Shaping a minibinder to a hydrophobic patch on a zinc-binding dehydrogenase

A leucine projects from a helix of the target, a zinc-binding dehydrogenase from Actinomycetes, amid nonpolar side chains edged by two arginines. A 66-residue helical minibinder is fitted to this surface. All structures and outcomes here are computed, and none comes from an assay.

Target sequence: GQRVLIHAGTGGVGMAAVQLARHLGLEVFATASKGKWDTLRAMGFDDDHISDSRSLEFEDKFRAATGGRGFDVVLDSLAGEFVDASLRLVAPGGVFLEMGKTDIRDPGVIAQQYPGVRYRAFDLFEGCSGHGDCGG

Starting binder: MSKIESEFEIFAAFMEGDPEAFASKLKELLESEGLDPKEVLEDMKKSASDNPEFQKMLEKALKALQ

A model of the two together, with the target as the first chain:
């Protein structure tokens, strides 16, 4: 089956994305700050599908957990090195969906740097959204 | 359209907050898999009881399918 990585999976948009992905039959992996991991566990995540959104450790952990195949879909809200780490986890032909507003990349540059990855950035609808935890 | 392309379009419509596009793209994928889009959206709405923003999106998507 296909796999999706959702950064900041305990925010309002992140939780909705988790529910949508599960109804589509995707295997879901998520990051959040460690104080939010119990929320992910309550949503049905085991420890192999959770990583710290404040550490680059998710790249190696999730590469190993997916047998090196990575993700068909990545929903990103992080910035800097975390964006590049997430792009390296996109499987060939996969899609990278940028929800954050602080580090929006040039799709042409991304296509050159990460061949076979489809990159699209979004301007989210109203509500508490964007990078990090909503309401925190 | 491949499954990953359909998923891309579904997540894109979700991210844009476009219930009509979301309903349309979701319907396309679900029917290709032999599923009833209205039943799936109703199930999602039940699962989203703790997420009022997502419930609003799903209600609008259900209305778009009527």
């Amino acid at each position: 089956g296909q796999r999706v990585l959702i950064h900041a999976g305990t925010g309002g948009v992140g939780m909705a994305a988790v529910q949508l992905a599960r109804h589509l039959g995707l295997e879901v992996f998520a990051t959040a700050s460690k104080g939010k991991w119990d929320t992910l566990r309550a949503m049905g995540f085991d420890d192999d599908h959770i990583s710290d959104s404040r550490s680059l450790e998710f790249e190696d952990k999730f590469r190993a957990a997916t047998g090196g195949r990575g993700f068909d879909v990545v929903l990103d809200s992080l910035a800097g090195e975390f964006v590049d780490a997430s792009l390296r986890l996109v499987a060939p032909g996969g899609v990278f969906l940028e929800m954050g507003k602080t580090d929006i990349r040039d799709p042409g540059v991304i296509a050159q740097q990460y061949p076979g990855v489809r990159y699209r950035a979004f301007d989210l609808f109203e509500g508490c959204s964007g990078h990090g935890d909503c309401g925190g | 359209m491949s499954k990953i392309e359909s998923e891309f379009e579904i997540f894109a419509a979700f991210m844009e907050g476009d219930p009509e596009a979301f309903a349309s793209k979701l319907k396309e994928l679900l029917e290709s898999e032999g599923l009833d889009p209205k039943e799936v959206l109703e199930d999602m709405k039940k699962s989203a009881s703790d997420n009022p923003e997502f419930q609003k999106m799903l209600e609008k998507a259900l209305k778009a399918l009527q």

That leucine, Leu20, initially meets binder residues Ile10, Phe11, Phe14, Phe22 and Met44, while binder Glu5 and Glu16 pair with target Arg118 and Arg120. Each mutant is made from and compared with the current lead, at first the starting design. Changed residues always belong to the binder, and the partners they touch to the target.

The first mutant, Ala12→Glu, alters a helix 1 residue resting on Phe122. Predicted binding is about the same, and the change is not kept. The glutamate forms a salt bridge with Arg120 but leaves Phe122, so gain and loss may cancel.

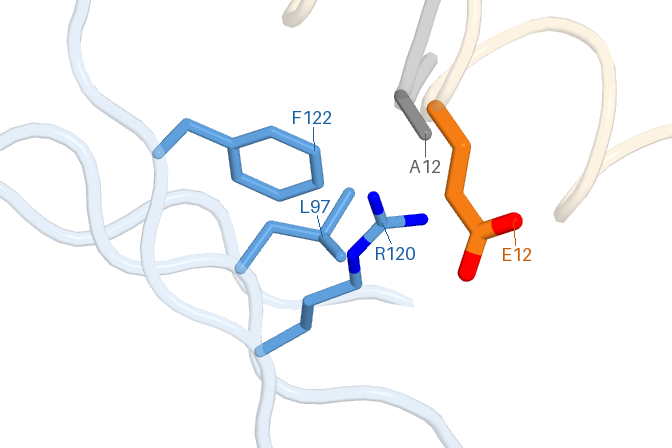
Ala12→Glu near target Arg120 and Phe122, with the old side chain gray, the new one orange and target residues blue. Throughout, dashed lines are the polar contacts of just the one model drawn; some don't hold up in repeat predictions, and the text doesn't count them.

Ile10→Phe + Gly17→Gln replaces a helix 1 isoleucine touching Leu20 and Leu24, and a loop glycine with no lasting partner. This mutant is predicted to bind far more weakly. Its position on the target cannot be modelled reliably, so neither change can be singled out.

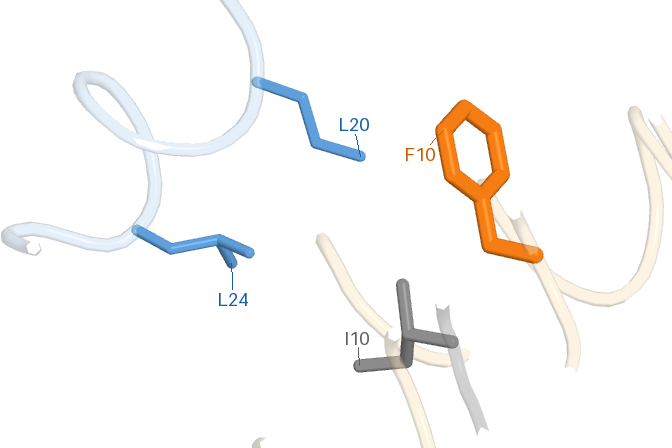
Ile10→Phe with target Leu20 and Leu24.

Glu7→Phe acts on a helix 1 glutamate that only grazes Gln2, Leu26 and Val73. The mutant is predicted to bind more tightly and becomes the current lead. The binder shifts, and the ring nestles among Val4, Ala17, Leu20, Ala21, Leu24, Leu26 and Leu75. This pocket probably suits a large hydrophobe better than a carboxylate, which is costly to strip of water.

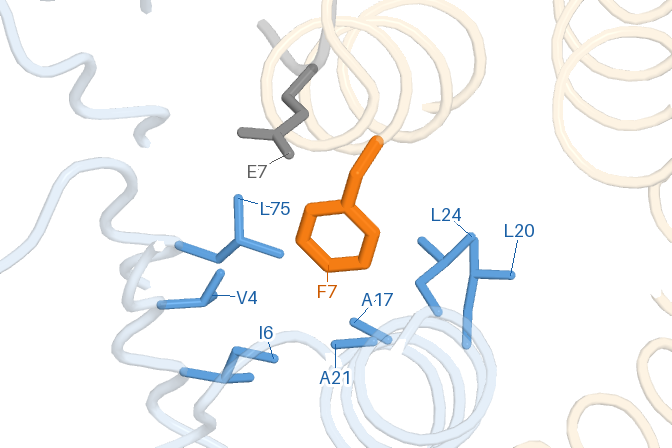
Glu7→Phe among target Ala17, Leu20, Ala21, Leu24 and Leu75.

In helix 3, Ser47→Arg replaces a serine that touches target Met15 and hydrogen-bonds to Gln19. The change is computed to be strongly unfavorable. Arginine touches both without the hydrogen bond, and binder Phe7 loses Val4 and Leu75, suggesting that the added bulk unsettles the fit.

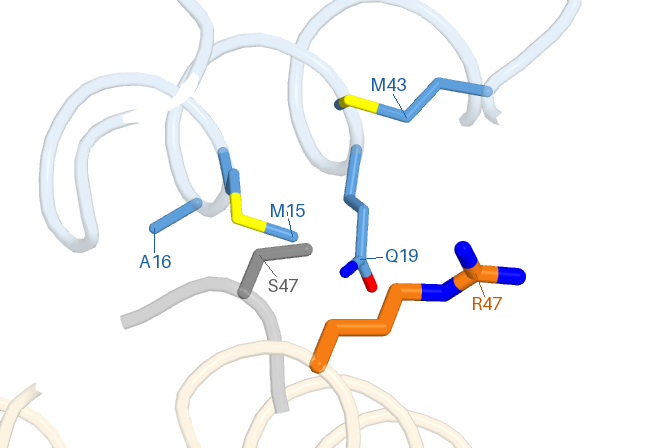
Ser47→Arg beside target Met15 and Gln19.

Glu16→Arg + Met44→Leu alters the helix 1 partner of Arg120 and a helix 3 methionine lying on Ala16 and Leu20. The pair is predicted to bind much more weakly. The salt bridge disappears, while leucine keeps both contacts and adds Gln19. Either change could be responsible.

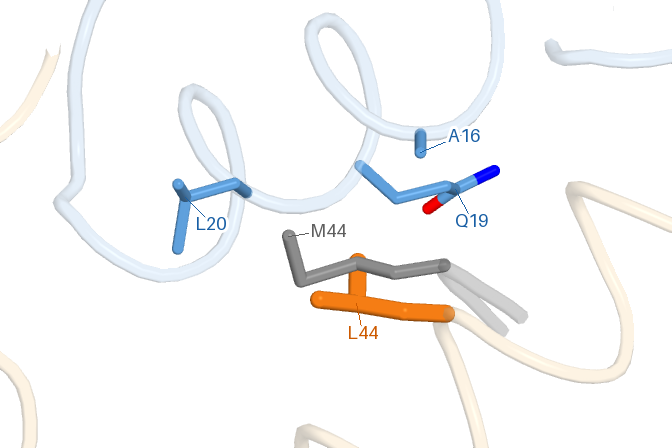
Met44→Leu with target Ala16, Gln19 and Leu20.

Met44→Leu alone tests the same contact with Ala16 and Leu20. It too is computed to be strongly unfavorable, so the penalty does not require Arg16. Here leucine moves over to Gln19 and His23. Its shorter, branched side chain may follow the target helix less well than flexible methionine.

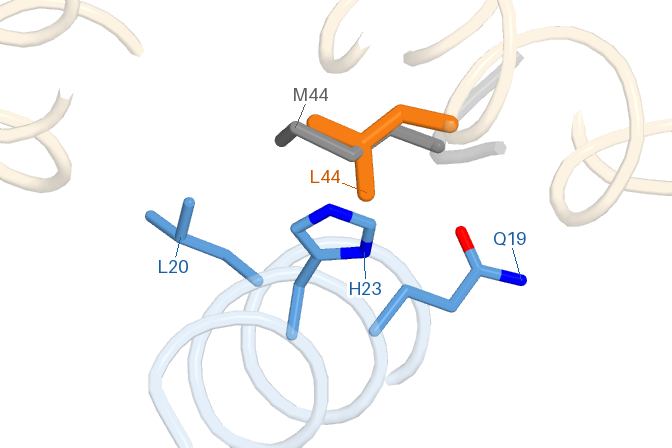
Met44→Leu near target Gln19, Leu20 and His23, with the old binder laid onto the new pose.

Phe14→Met exchanges a helix 1 ring that now touches only Val13. The change is computed to be favorable and joins the current lead. Methionine merely brushes Val13 and Phe125, so its own contacts do not explain the gain. Losing the ring may let the helix settle, since binder Phe7 reaches Val73 and Phe11 reaches Leu97.

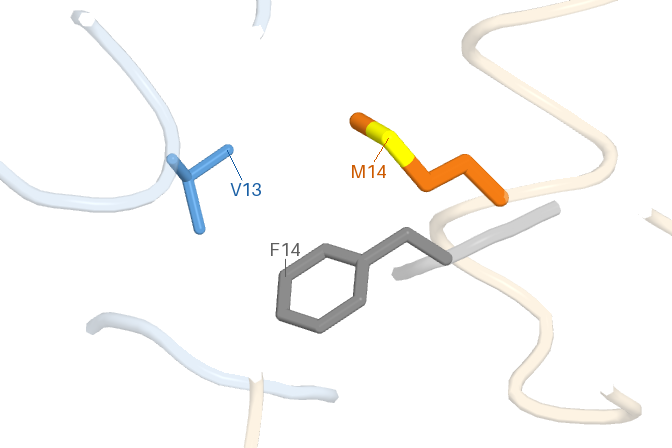
Phe14→Met beside target Val13.

Asp43→Glu lengthens a helix 3 residue that lies against Gln19 and hydrogen-bonds to His23. The mutant is predicted to bind far more weakly. Glutamate loses the bond and scarcely reaches Gln19. With the charge unchanged, the extra methylene probably misplaces the carboxylate.

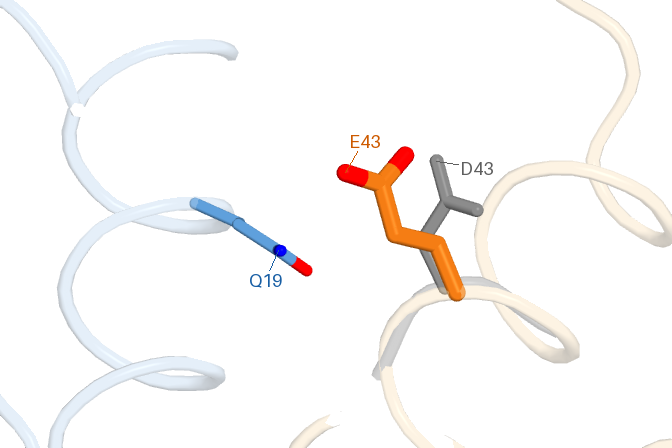
Asp43→Glu near target Gln19, with the old binder laid onto the new pose.

Asp43→Gln + Ala48→Met changes that same partner of Gln19 and His23, along with a helix 3 alanine on Gly12. The combination is computed to be strongly unfavorable. Methionine adds a contact with Ala16, but glutamine only skims His23. This fits a need for aspartate's geometry, although Met48 may also contribute.

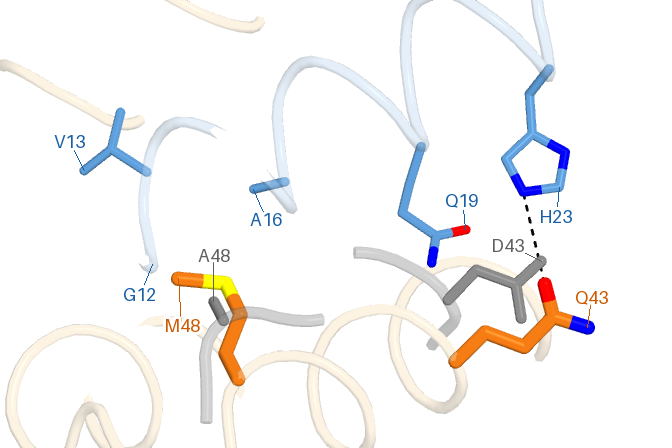
Asp43→Gln + Ala48→Met with target Gly12, Ala16, Gln19 and His23.

Phe7→His alters the ring enclosed by Val4, Ala17, Leu20, Ala21, Leu24, Leu26 and Val73. Much weaker binding is predicted. Histidine hydrogen-bonds to Gln2 and retains only Leu24 and Leu26 from that set. The pocket seems to need a nonpolar occupant, and aromaticity alone is insufficient.

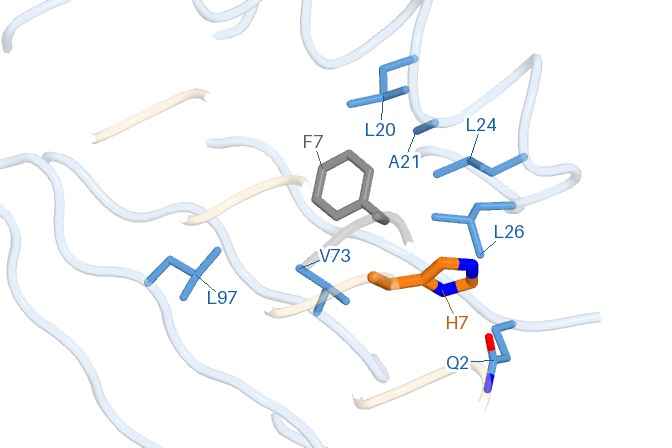
Phe7→His with target Gln2, Leu20, Leu24 and Leu26.

Phe54→Tyr adds a hydroxyl to a helix 4 ring touching Gly12, Val13, Ala16 and Phe125. The change is computed to be highly unfavorable. Tyrosine loses Val13 and Phe125, perhaps because this nonpolar niche has neither room nor a partner for the hydroxyl.

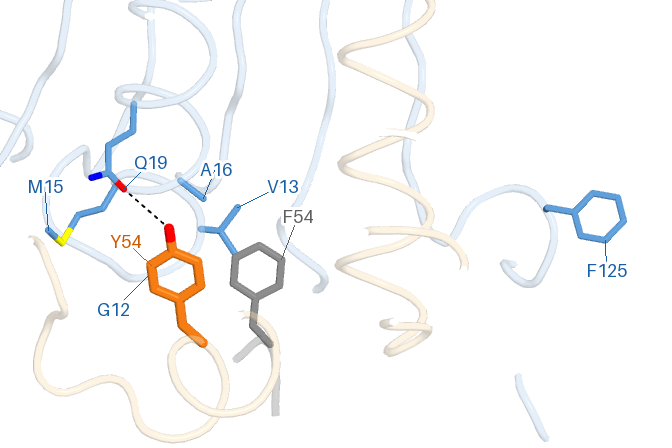
Phe54→Tyr near target Gly12, Val13, Ala16 and Phe125.

Asn51→Met replaces a loop residue hydrogen-bonded to the backbone of Phe125. Predicted binding hardly moves, and the current lead stands. Methionine lies against Gly12, Val13 and Phe125, and this packing plausibly makes up for the lost bond.

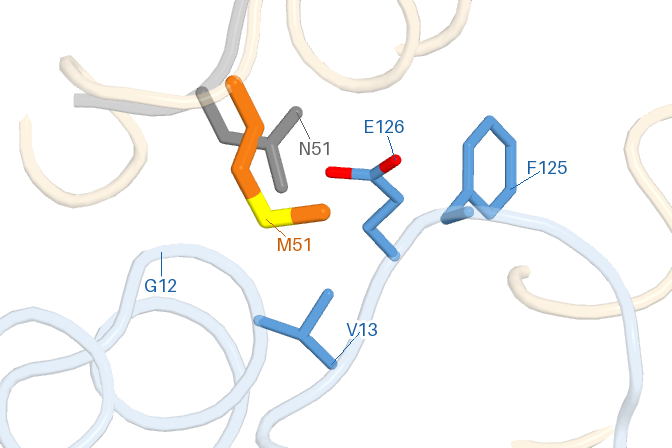
Asn51→Met with target Gly12, Val13 and Phe125.

Lys3→Pro + Ile4→Ala reworks the start of helix 1. The lysine grazes Gln2, Leu24 and Leu26, while the isoleucine touches Gln2, Leu26, Asp72 and Val73 and bonds to Gln2 through its backbone. This mutant is predicted to bind more tightly and becomes the current lead. Proline rests on Leu26, alanine keeps the backbone bond, and binder Ser2 and Phe7 gain Gln2 and Leu97, respectively. Proline suits a helix's first turn and alanine may relieve crowding, but their contributions cannot be separated.

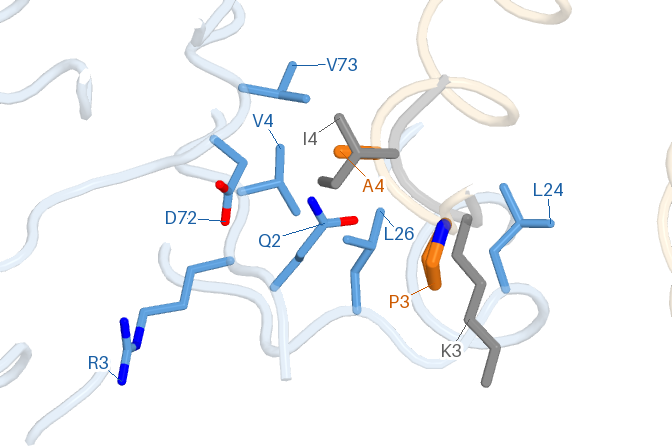
Lys3→Pro + Ile4→Ala near target Gln2, Leu26, Asp72 and Val73.

In helix 2, Leu29→Tyr changes a residue without a consistent target contact. The mutant is predicted to bind more weakly. Tyrosine touches Leu24 and hydrogen-bonds to its backbone, but the binder shifts, parting its Met15 from Phe125 and its Asp43 from Gln19. The new contact apparently costs more than it supplies.

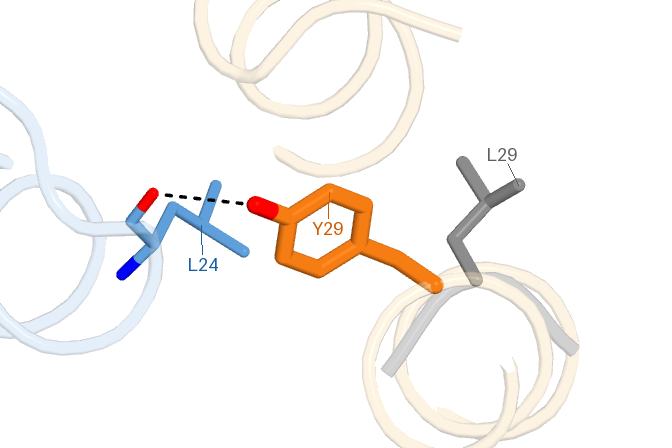
Leu29→Tyr beside target Leu24.

Ala12→Glu + Val40→Ser alters the alanine on Phe122 and a helix 3 valine on His23. The pair is computed to be strongly unfavorable. Glutamate pairs with Arg120 while keeping Phe122, and serine hydrogen-bonds to His23, yet binder Phe11 loses Leu97. The new polar bonds may not compensate for poorer packing.

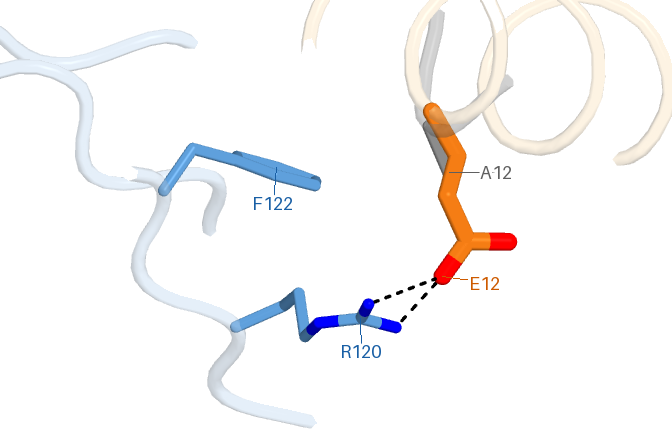
Ala12→Glu with target Arg120 and Phe122.

Ala12→Glu is then made alone, again replacing the alanine on Phe122. Predicted binding is essentially unchanged, and the change is left out. Glu12 keeps Phe122 and pairs with Arg120, but binder Glu16 gives up that bridge, so one acid seems simply to replace another. This points to Val40→Ser as the likely liability in the preceding pair.

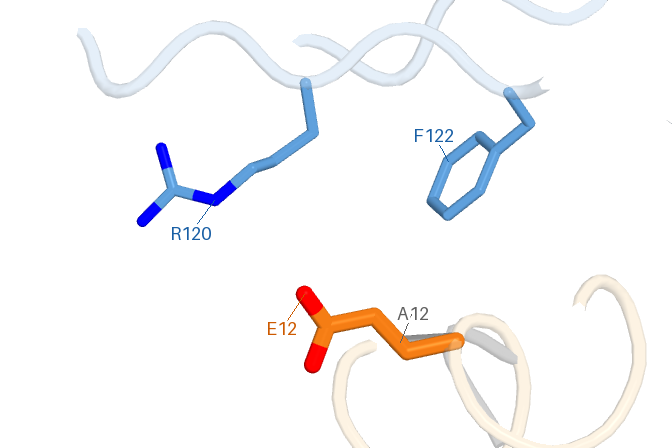
Ala12→Glu alone, beside target Arg120 and Phe122.

Glu16→Arg + Met44→Leu is applied to the current lead, where glutamate bridges to Arg120 and methionine covers Ala16 and Leu20. The mutant is predicted to bind far more weakly. Arg16 brings a positive charge close to Arg120, and leucine retains only Leu20. Repulsion is plausible, but Met44→Leu was damaging by itself, so the cost of the charge reversal remains unknown.

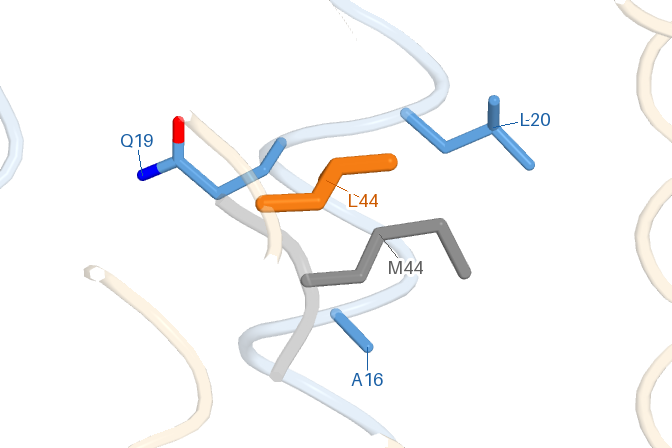
Met44→Leu near target Ala16, Gln19 and Leu20.

The best design carries Lys3→Pro, Ile4→Ala, Glu7→Phe and Phe14→Met. Its interface is modelled with confidence, and it is predicted to bind far more tightly than the starting design.

Final binder: MSPAESFFEIFAAMMEGDPEAFASKLKELLESEGLDPKEVLEDMKKSASDNPEFQKMLEKALKALQ

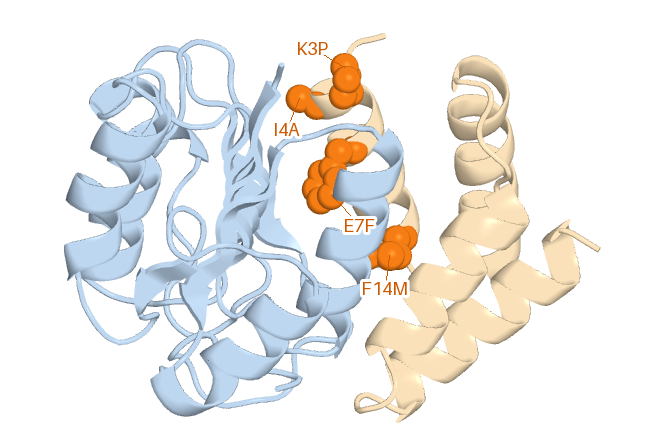
The final complex, with the target pale blue, the binder pale orange and side chains that differ from the start as orange spheres.

The predictions favor a binder that places phenylalanine at position 7, in the pocket around target Leu20, Ala21, Leu24 and Leu26, with binder Phe8 and Phe11 extending the nonpolar cover over target Val95, Leu97 and Phe122. Along the target helix they favor methionine at 44, aspartate at 43, a small residue at 47 and probably valine at 40, while position 54 prefers phenylalanine to tyrosine. Methionine is preferred to phenylalanine at 14, as is the proline and alanine pair at 3 and 4 to the original residues. Binder Glu5 and Glu16 meet the target's arginines, and a further acid at 12 adds no predicted benefit, while position 51 accepts either a hydrogen bond or nonpolar packing. The modelled outcomes argue against polar groups in the hydrophobic pockets, longer side chains at 43 and 47, leucine at 44, and peripheral contacts gained by displacing the rest of the interface.